The site on this HxlR-family transcriptional regulator from Actinomycetes posed a mixed chemical problem. It was crowded with arginines, yet between them lay nonpolar patches of phenylalanine, valine and proline, so a binder had to accommodate charge and grease side by side.

The target sequence was: MRSSVEDAPEYCAIEFAMEVLGGRWKLAILKQLVSGTHRFGELRRALPGITQRMLTRQLRELEADGLVTRTVHREVPPRVEYALTDVGRSLDAITAQLDTWGRWYQETVRRTPAAGAGAEPAGTGSHSVVRISS

The starting minibinder, 78 residues long, was: SNEELEEMLGEIARMDPAERGRYVDGQVEFLEERRRRGDPDDDDADDAYAYLLFIVEALPEHLSDAQRERVLRALAAP

All structures and outcomes here came from computational modelling, and none was tested at the bench. Each variant was built on the incumbent, the best design so far, and changes always name binder residues.

## Variant 1

In N2->D + L53->V + F54->W + P78->N, binder L53 had rested on target T56 and F54 on target R70, which N2 grazed; binder P78 had no steady partner. The variant came out ahead in the prediction and became the incumbent. W54 now spanned target R70 and V72, V53 stayed on target T56, D2 brushed target T71, and N78 hydrogen-bonded to target Q52. The broader ring and new bond may have helped, though neither was tested alone here.

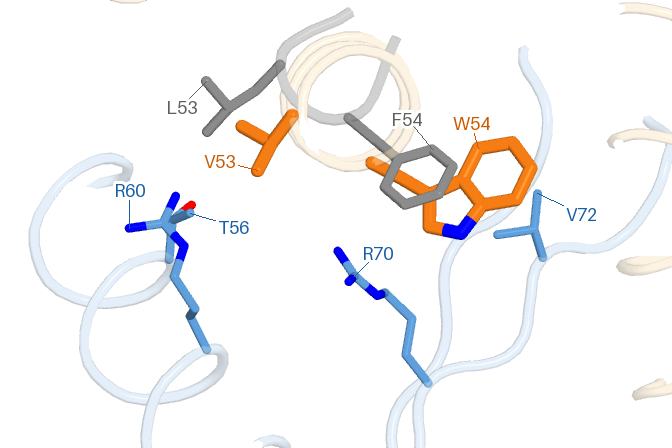
L53->V and F54->W are shown with target T56, R60, R70 and V72, with old side chains gray, new ones orange and target residues blue. Only one of the repeated predictions is pictured each time, with dashes for its possible hydrogen bonds; the discussion ignores those that don't recur across predictions.

## Variant 2

Next came L5->T + D43->G + D46->P + E57->K. Binder L5 had touched target V72, while the acids formed salt bridges: D43 to target R45, D46 to target R44, and E57 to target R60 and R70. The predicted loss was large, and the binder could not be placed reliably. Lost charge pairing was a likely cause, and glycine and proline may also have destabilized the binder's third helix.

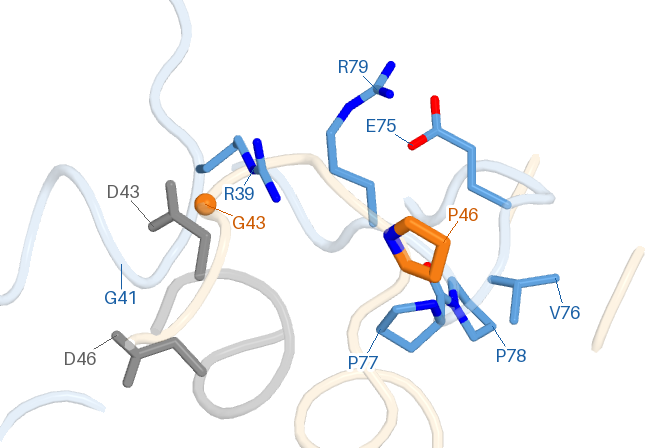
D46->P and D43->G are overlaid on the earlier pose, near target R39, G41 and E75 through R79.

## Variant 3

Before Q27->M + P40->R + D41->E + D44->F, binder Q27 grazed target P78, the P40 backbone hydrogen-bonded to target R44, and D41 and D44 lay against target R45 and P77, respectively. The combination came out behind in the prediction. M27 settled on target P77 and the other positions kept their partners, so the contacts left the loss unexplained.

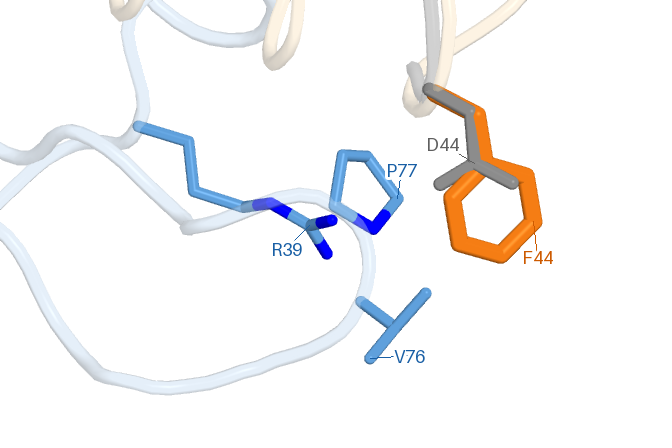
D44->F is shown beside target R39, V76 and P77.

## Variant 4

E57->F replaced the glutamate that bridged target R60 and R70. It was predicted to diminish binding. The ring still leaned on target R60, but that contact apparently could not replace the salt bridges.

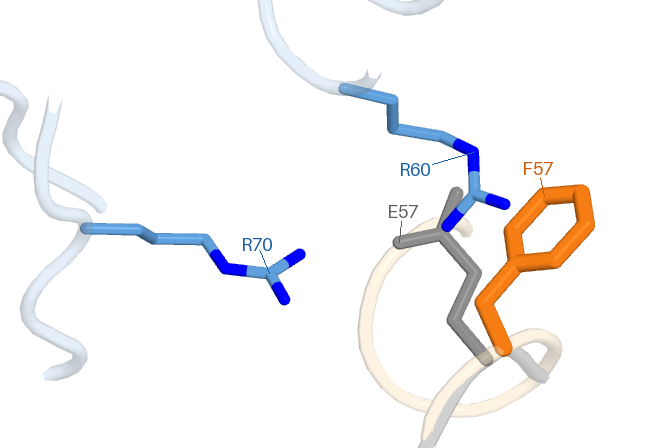
E57->F is shown with target R60 and R70.

## Variant 5

Y51->H altered a tyrosine lying against target V72 and P78. A large predicted loss followed, with no dependable binding geometry. Histidine, smaller and more polar, probably suited this nonpolar patch poorly.

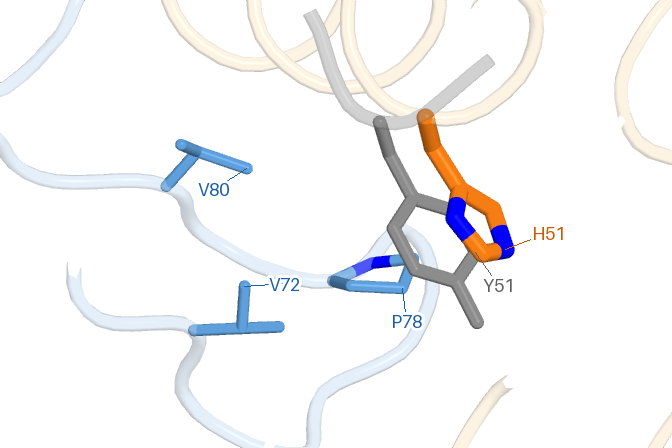
Y51->H appears beside target V72, P78 and V80.

## Variant 6

D47->I removed an aspartate that paired with target R39 and touched target R79. The variant came out far behind in the prediction, its placement uncertain. Isoleucine could not balance the arginine's charge, which suggested that this pairing was an anchor.

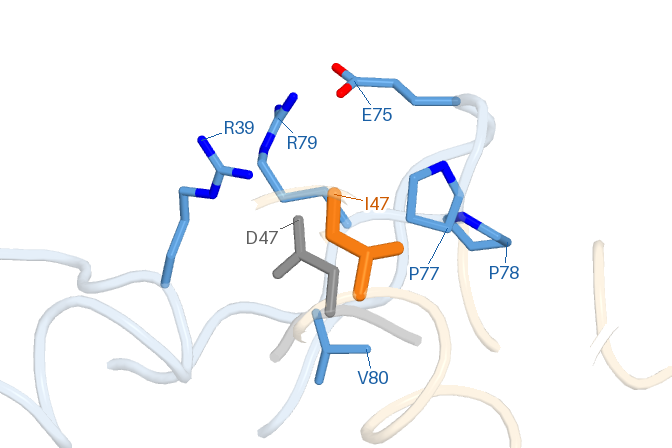
D47->I is overlaid on the earlier pose, near target R39, P77, R79 and V80.

## Variant 7

M8->Q + V53->L + W54->F + N78->Q included two reversions. Binder M8 had covered target V72, R74 and P78; V53 met target T56, W54 met target R70 and V72, and N78 bonded to target Q52. The set was predicted to diminish binding sharply, and no trustworthy complex emerged. Reduced nonpolar coverage around target V72 may have contributed.

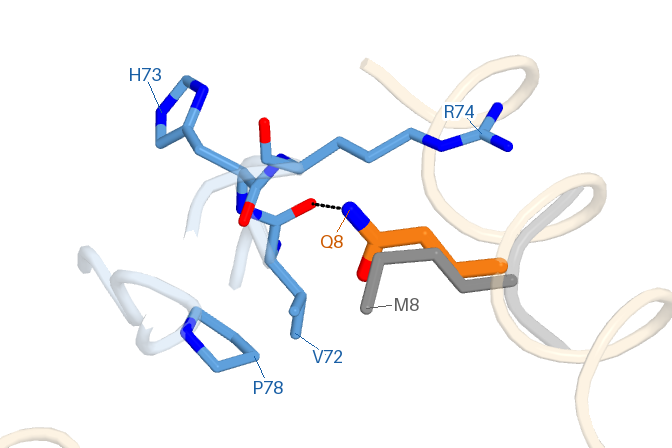
M8->Q is shown with target V72, H73, R74 and P78.

## Variant 8

E4->A + M8->Q + Y51->F + W54->F changed binder E4, which contacted target H73 and R74, and three residues gathered around target V72. The result was a predicted loss. Both phenylalanines kept their predecessors' partners, but A4 disengaged, Q8 traded packing for a hydrogen bond to the target R70 backbone, and binder L5 left target V72. New contacts, including a salt bridge from binder D44 to target R39, apparently did not compensate.

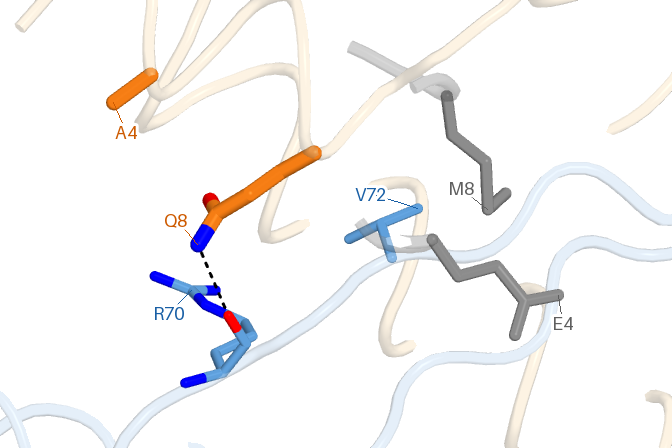
M8->Q and E4->A appear near target R70 and V72, with the old binder overlaid on the new pose.

## Variant 9

E57->I again replaced the acid paired with target R60 and R70. The predicted loss was large, leaving no credible docking arrangement. With phenylalanine also behind, the position seemed to need its negative charge.

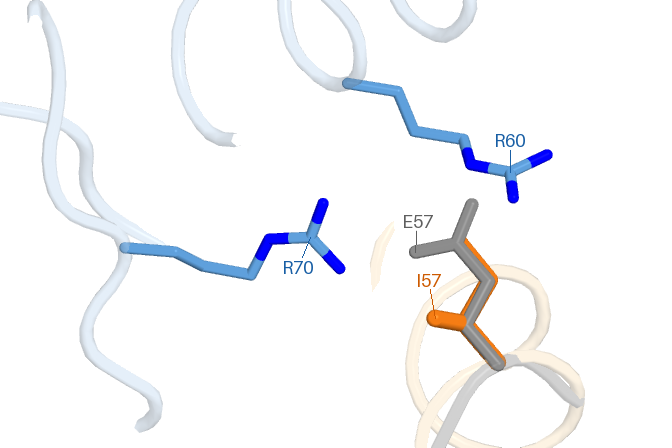
E57->I is shown with target R60 and R70.

## Variant 10

W54->Q exchanged the ring covering target R70 and V72 for an amide. It came out behind in the prediction. Q54 hydrogen-bonded to target R70, but neither it nor binder Y51 reached target V72, and binder E4 lost contacts too. The broad nonpolar face was probably worth more than the new bond.

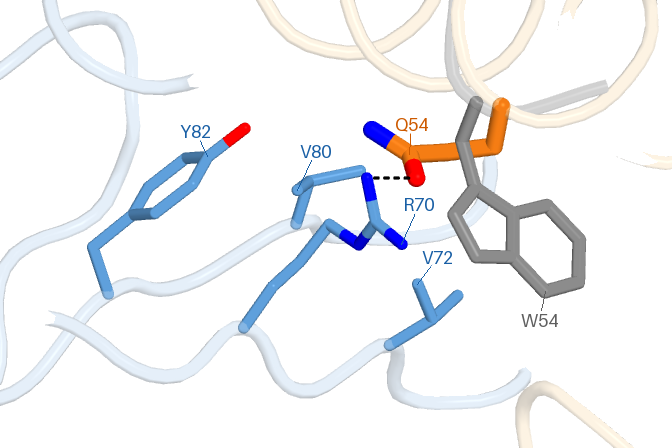
W54->Q appears with target R70, V72, V80 and Y82.

## Variant 11

In Q27->A + D46->E, binder Q27 had only skimmed target P78, whereas D46 nestled against target F40 and G41, paired with target R44 and hydrogen-bonded to target Q52. The pair came out far behind in the prediction, without a reliable pose. Glutamate kept the charge, so its extra length may have spoiled a close fit, although the alanine could have contributed.

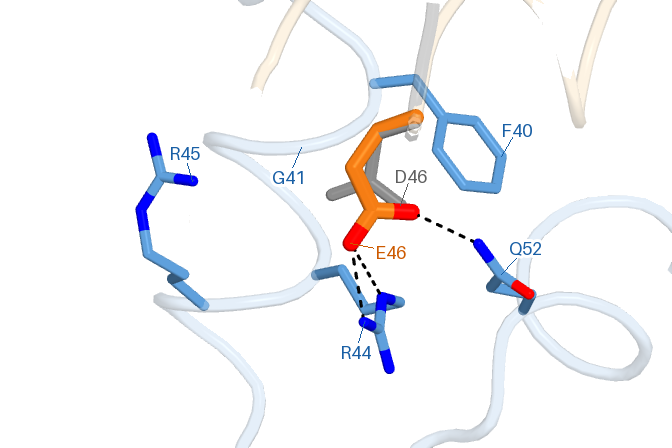
D46->E is shown among target F40, G41, R44, R45 and Q52.

## Variant 12

A50->L enlarged a small side chain facing target F40 and V80. It was predicted to boost binding greatly, and this variant became the incumbent. Leucine kept both partners and reached target T56, probably filling nonpolar space that alanine had left empty. Elsewhere, binder D2 and D41 gained salt bridges to target R70 and R45, respectively, although D2 neared the like-charged target E63 and binder E4 released target H73 and R74.

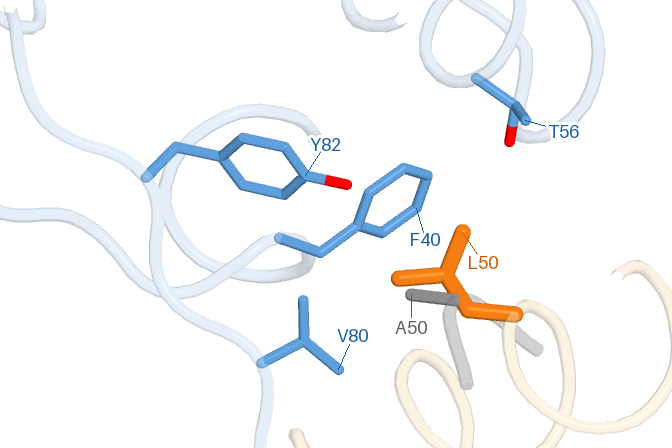
A50->L is shown among target F40, T56, V80 and Y82.

## Variant 13

Before E4->Y + P40->W + A45->N + V53->T, binder E4 rested on target V72, the P40 backbone bonded to target R45, A45 grazed target Q52, and V53 grazed target T56 and R60. The changes brought a large predicted loss. N45 and T53 hydrogen-bonded to target Q52 and R60, respectively, but the new aromatics hardly engaged, and binder D41 lost its bridge to target R45. Removing proline may have loosened that binder loop, though no single cause was isolated.

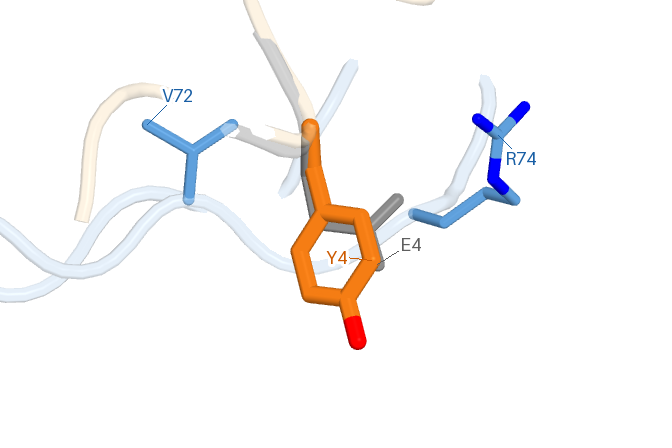
E4->Y appears beside target V72 and R74.

## Variant 14

D43->E + Y51->M changed an aspartate that touched target R39 and paired with target R45, and a tyrosine now lying on target P77 and P78. The variant came out far behind in the prediction. E43 kept the salt bridge and added target G41, while M51 held only target P78. Losing a flat ring against the prolines was a plausible cause, but the longer acid could not be excluded.

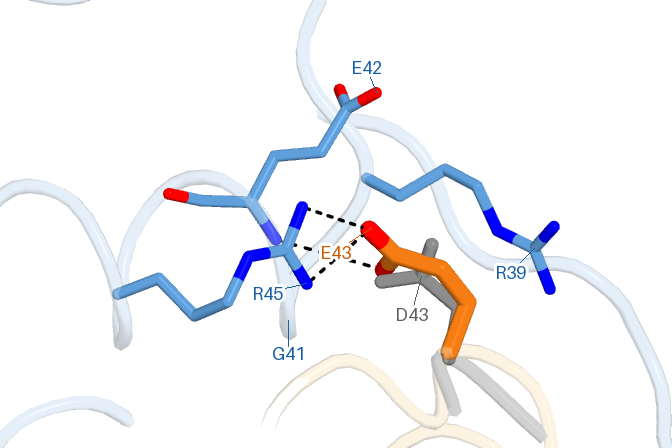
D43->E is shown with target R39, G41, E42 and R45.

## Variant 15

In Q27->R + Y49->W, binder Q27 had brushed target V76 and P77, while Y49 touched target Q52 and hydrogen-bonded to the target R53 backbone. A predicted gain made this the incumbent. R27 settled against target V76, and W49 lay across target Q52 and R53. Binder D43 gained a bond to the target E42 backbone and D47 reached target V80, though L50 left target T56. Broader packing from either change may have been responsible.

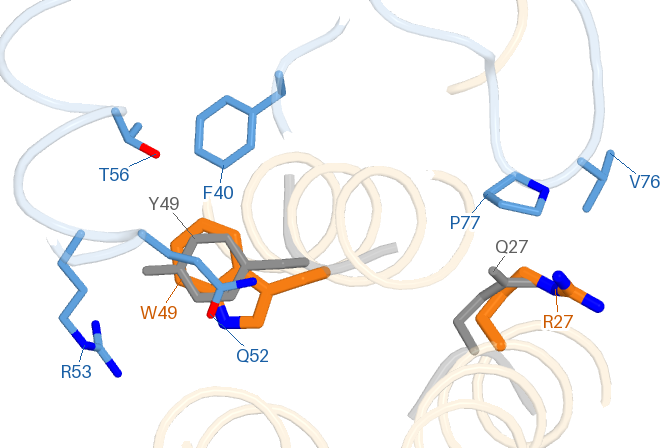
Y49->W and Q27->R appear with target F40, Q52, R53, T56, V76 and P77.

## Variant 16

E11->G removed a salt bridge to target R74. The variant came out about level in the prediction, so the incumbent stayed. Glycine made no steady contact, suggesting that this bridge had added little.

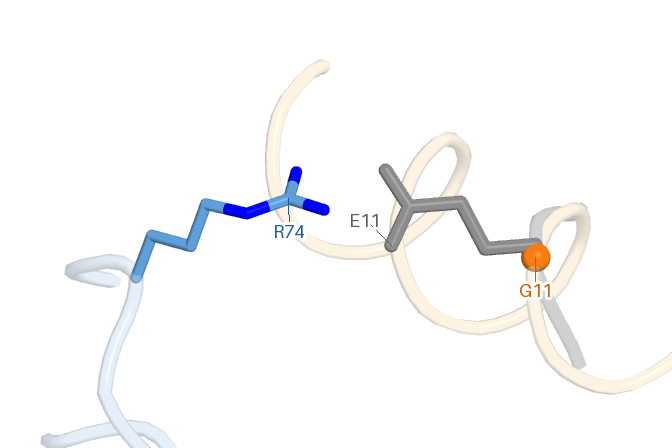
E11->G is shown beside target R74.

## What the predictions favored

The best design was variant 15, which came out far ahead of the start in the prediction, with a confidently modelled interface. It carried N2->D + Q27->R + Y49->W + A50->L + L53->V + F54->W + P78->N.

Its sequence was: SDEELEEMLGEIARMDPAERGRYVDGRVEFLEERRRRGDPDDDDADDAWLYLVWIVEALPEHLSDAQRERVLRALAAN

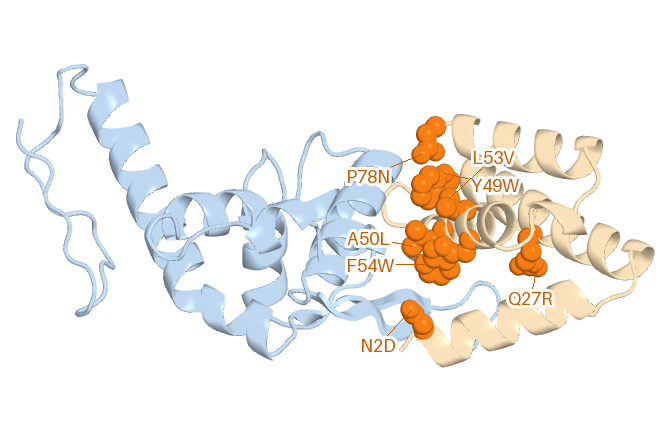
The final complex is shown with the target pale blue, the binder pale orange and side chains that differ from the start as orange spheres.

The binder's third helix carried most of the interface, and the predictions favored nonpolar bulk where it met nonpolar surface. The clearest case was leucine at binder position 50, against target F40 and V80. They also favored tyrosine at 51 on the target prolines and tryptophan at 54 across target R70 and V72. Binder W49 and R27 were supported only as a pair, and M8 only through combined changes.

Around that core, the predictions favored acids facing arginines: binder D47 for target R39, E57 for target R60, and probably the short D46 for target R44. They argued against making positions 47 or 57 hydrophobic, or putting smaller polar residues at 51 or 54. Not every charge pair mattered equally, since binder E11 could be removed with little predicted effect.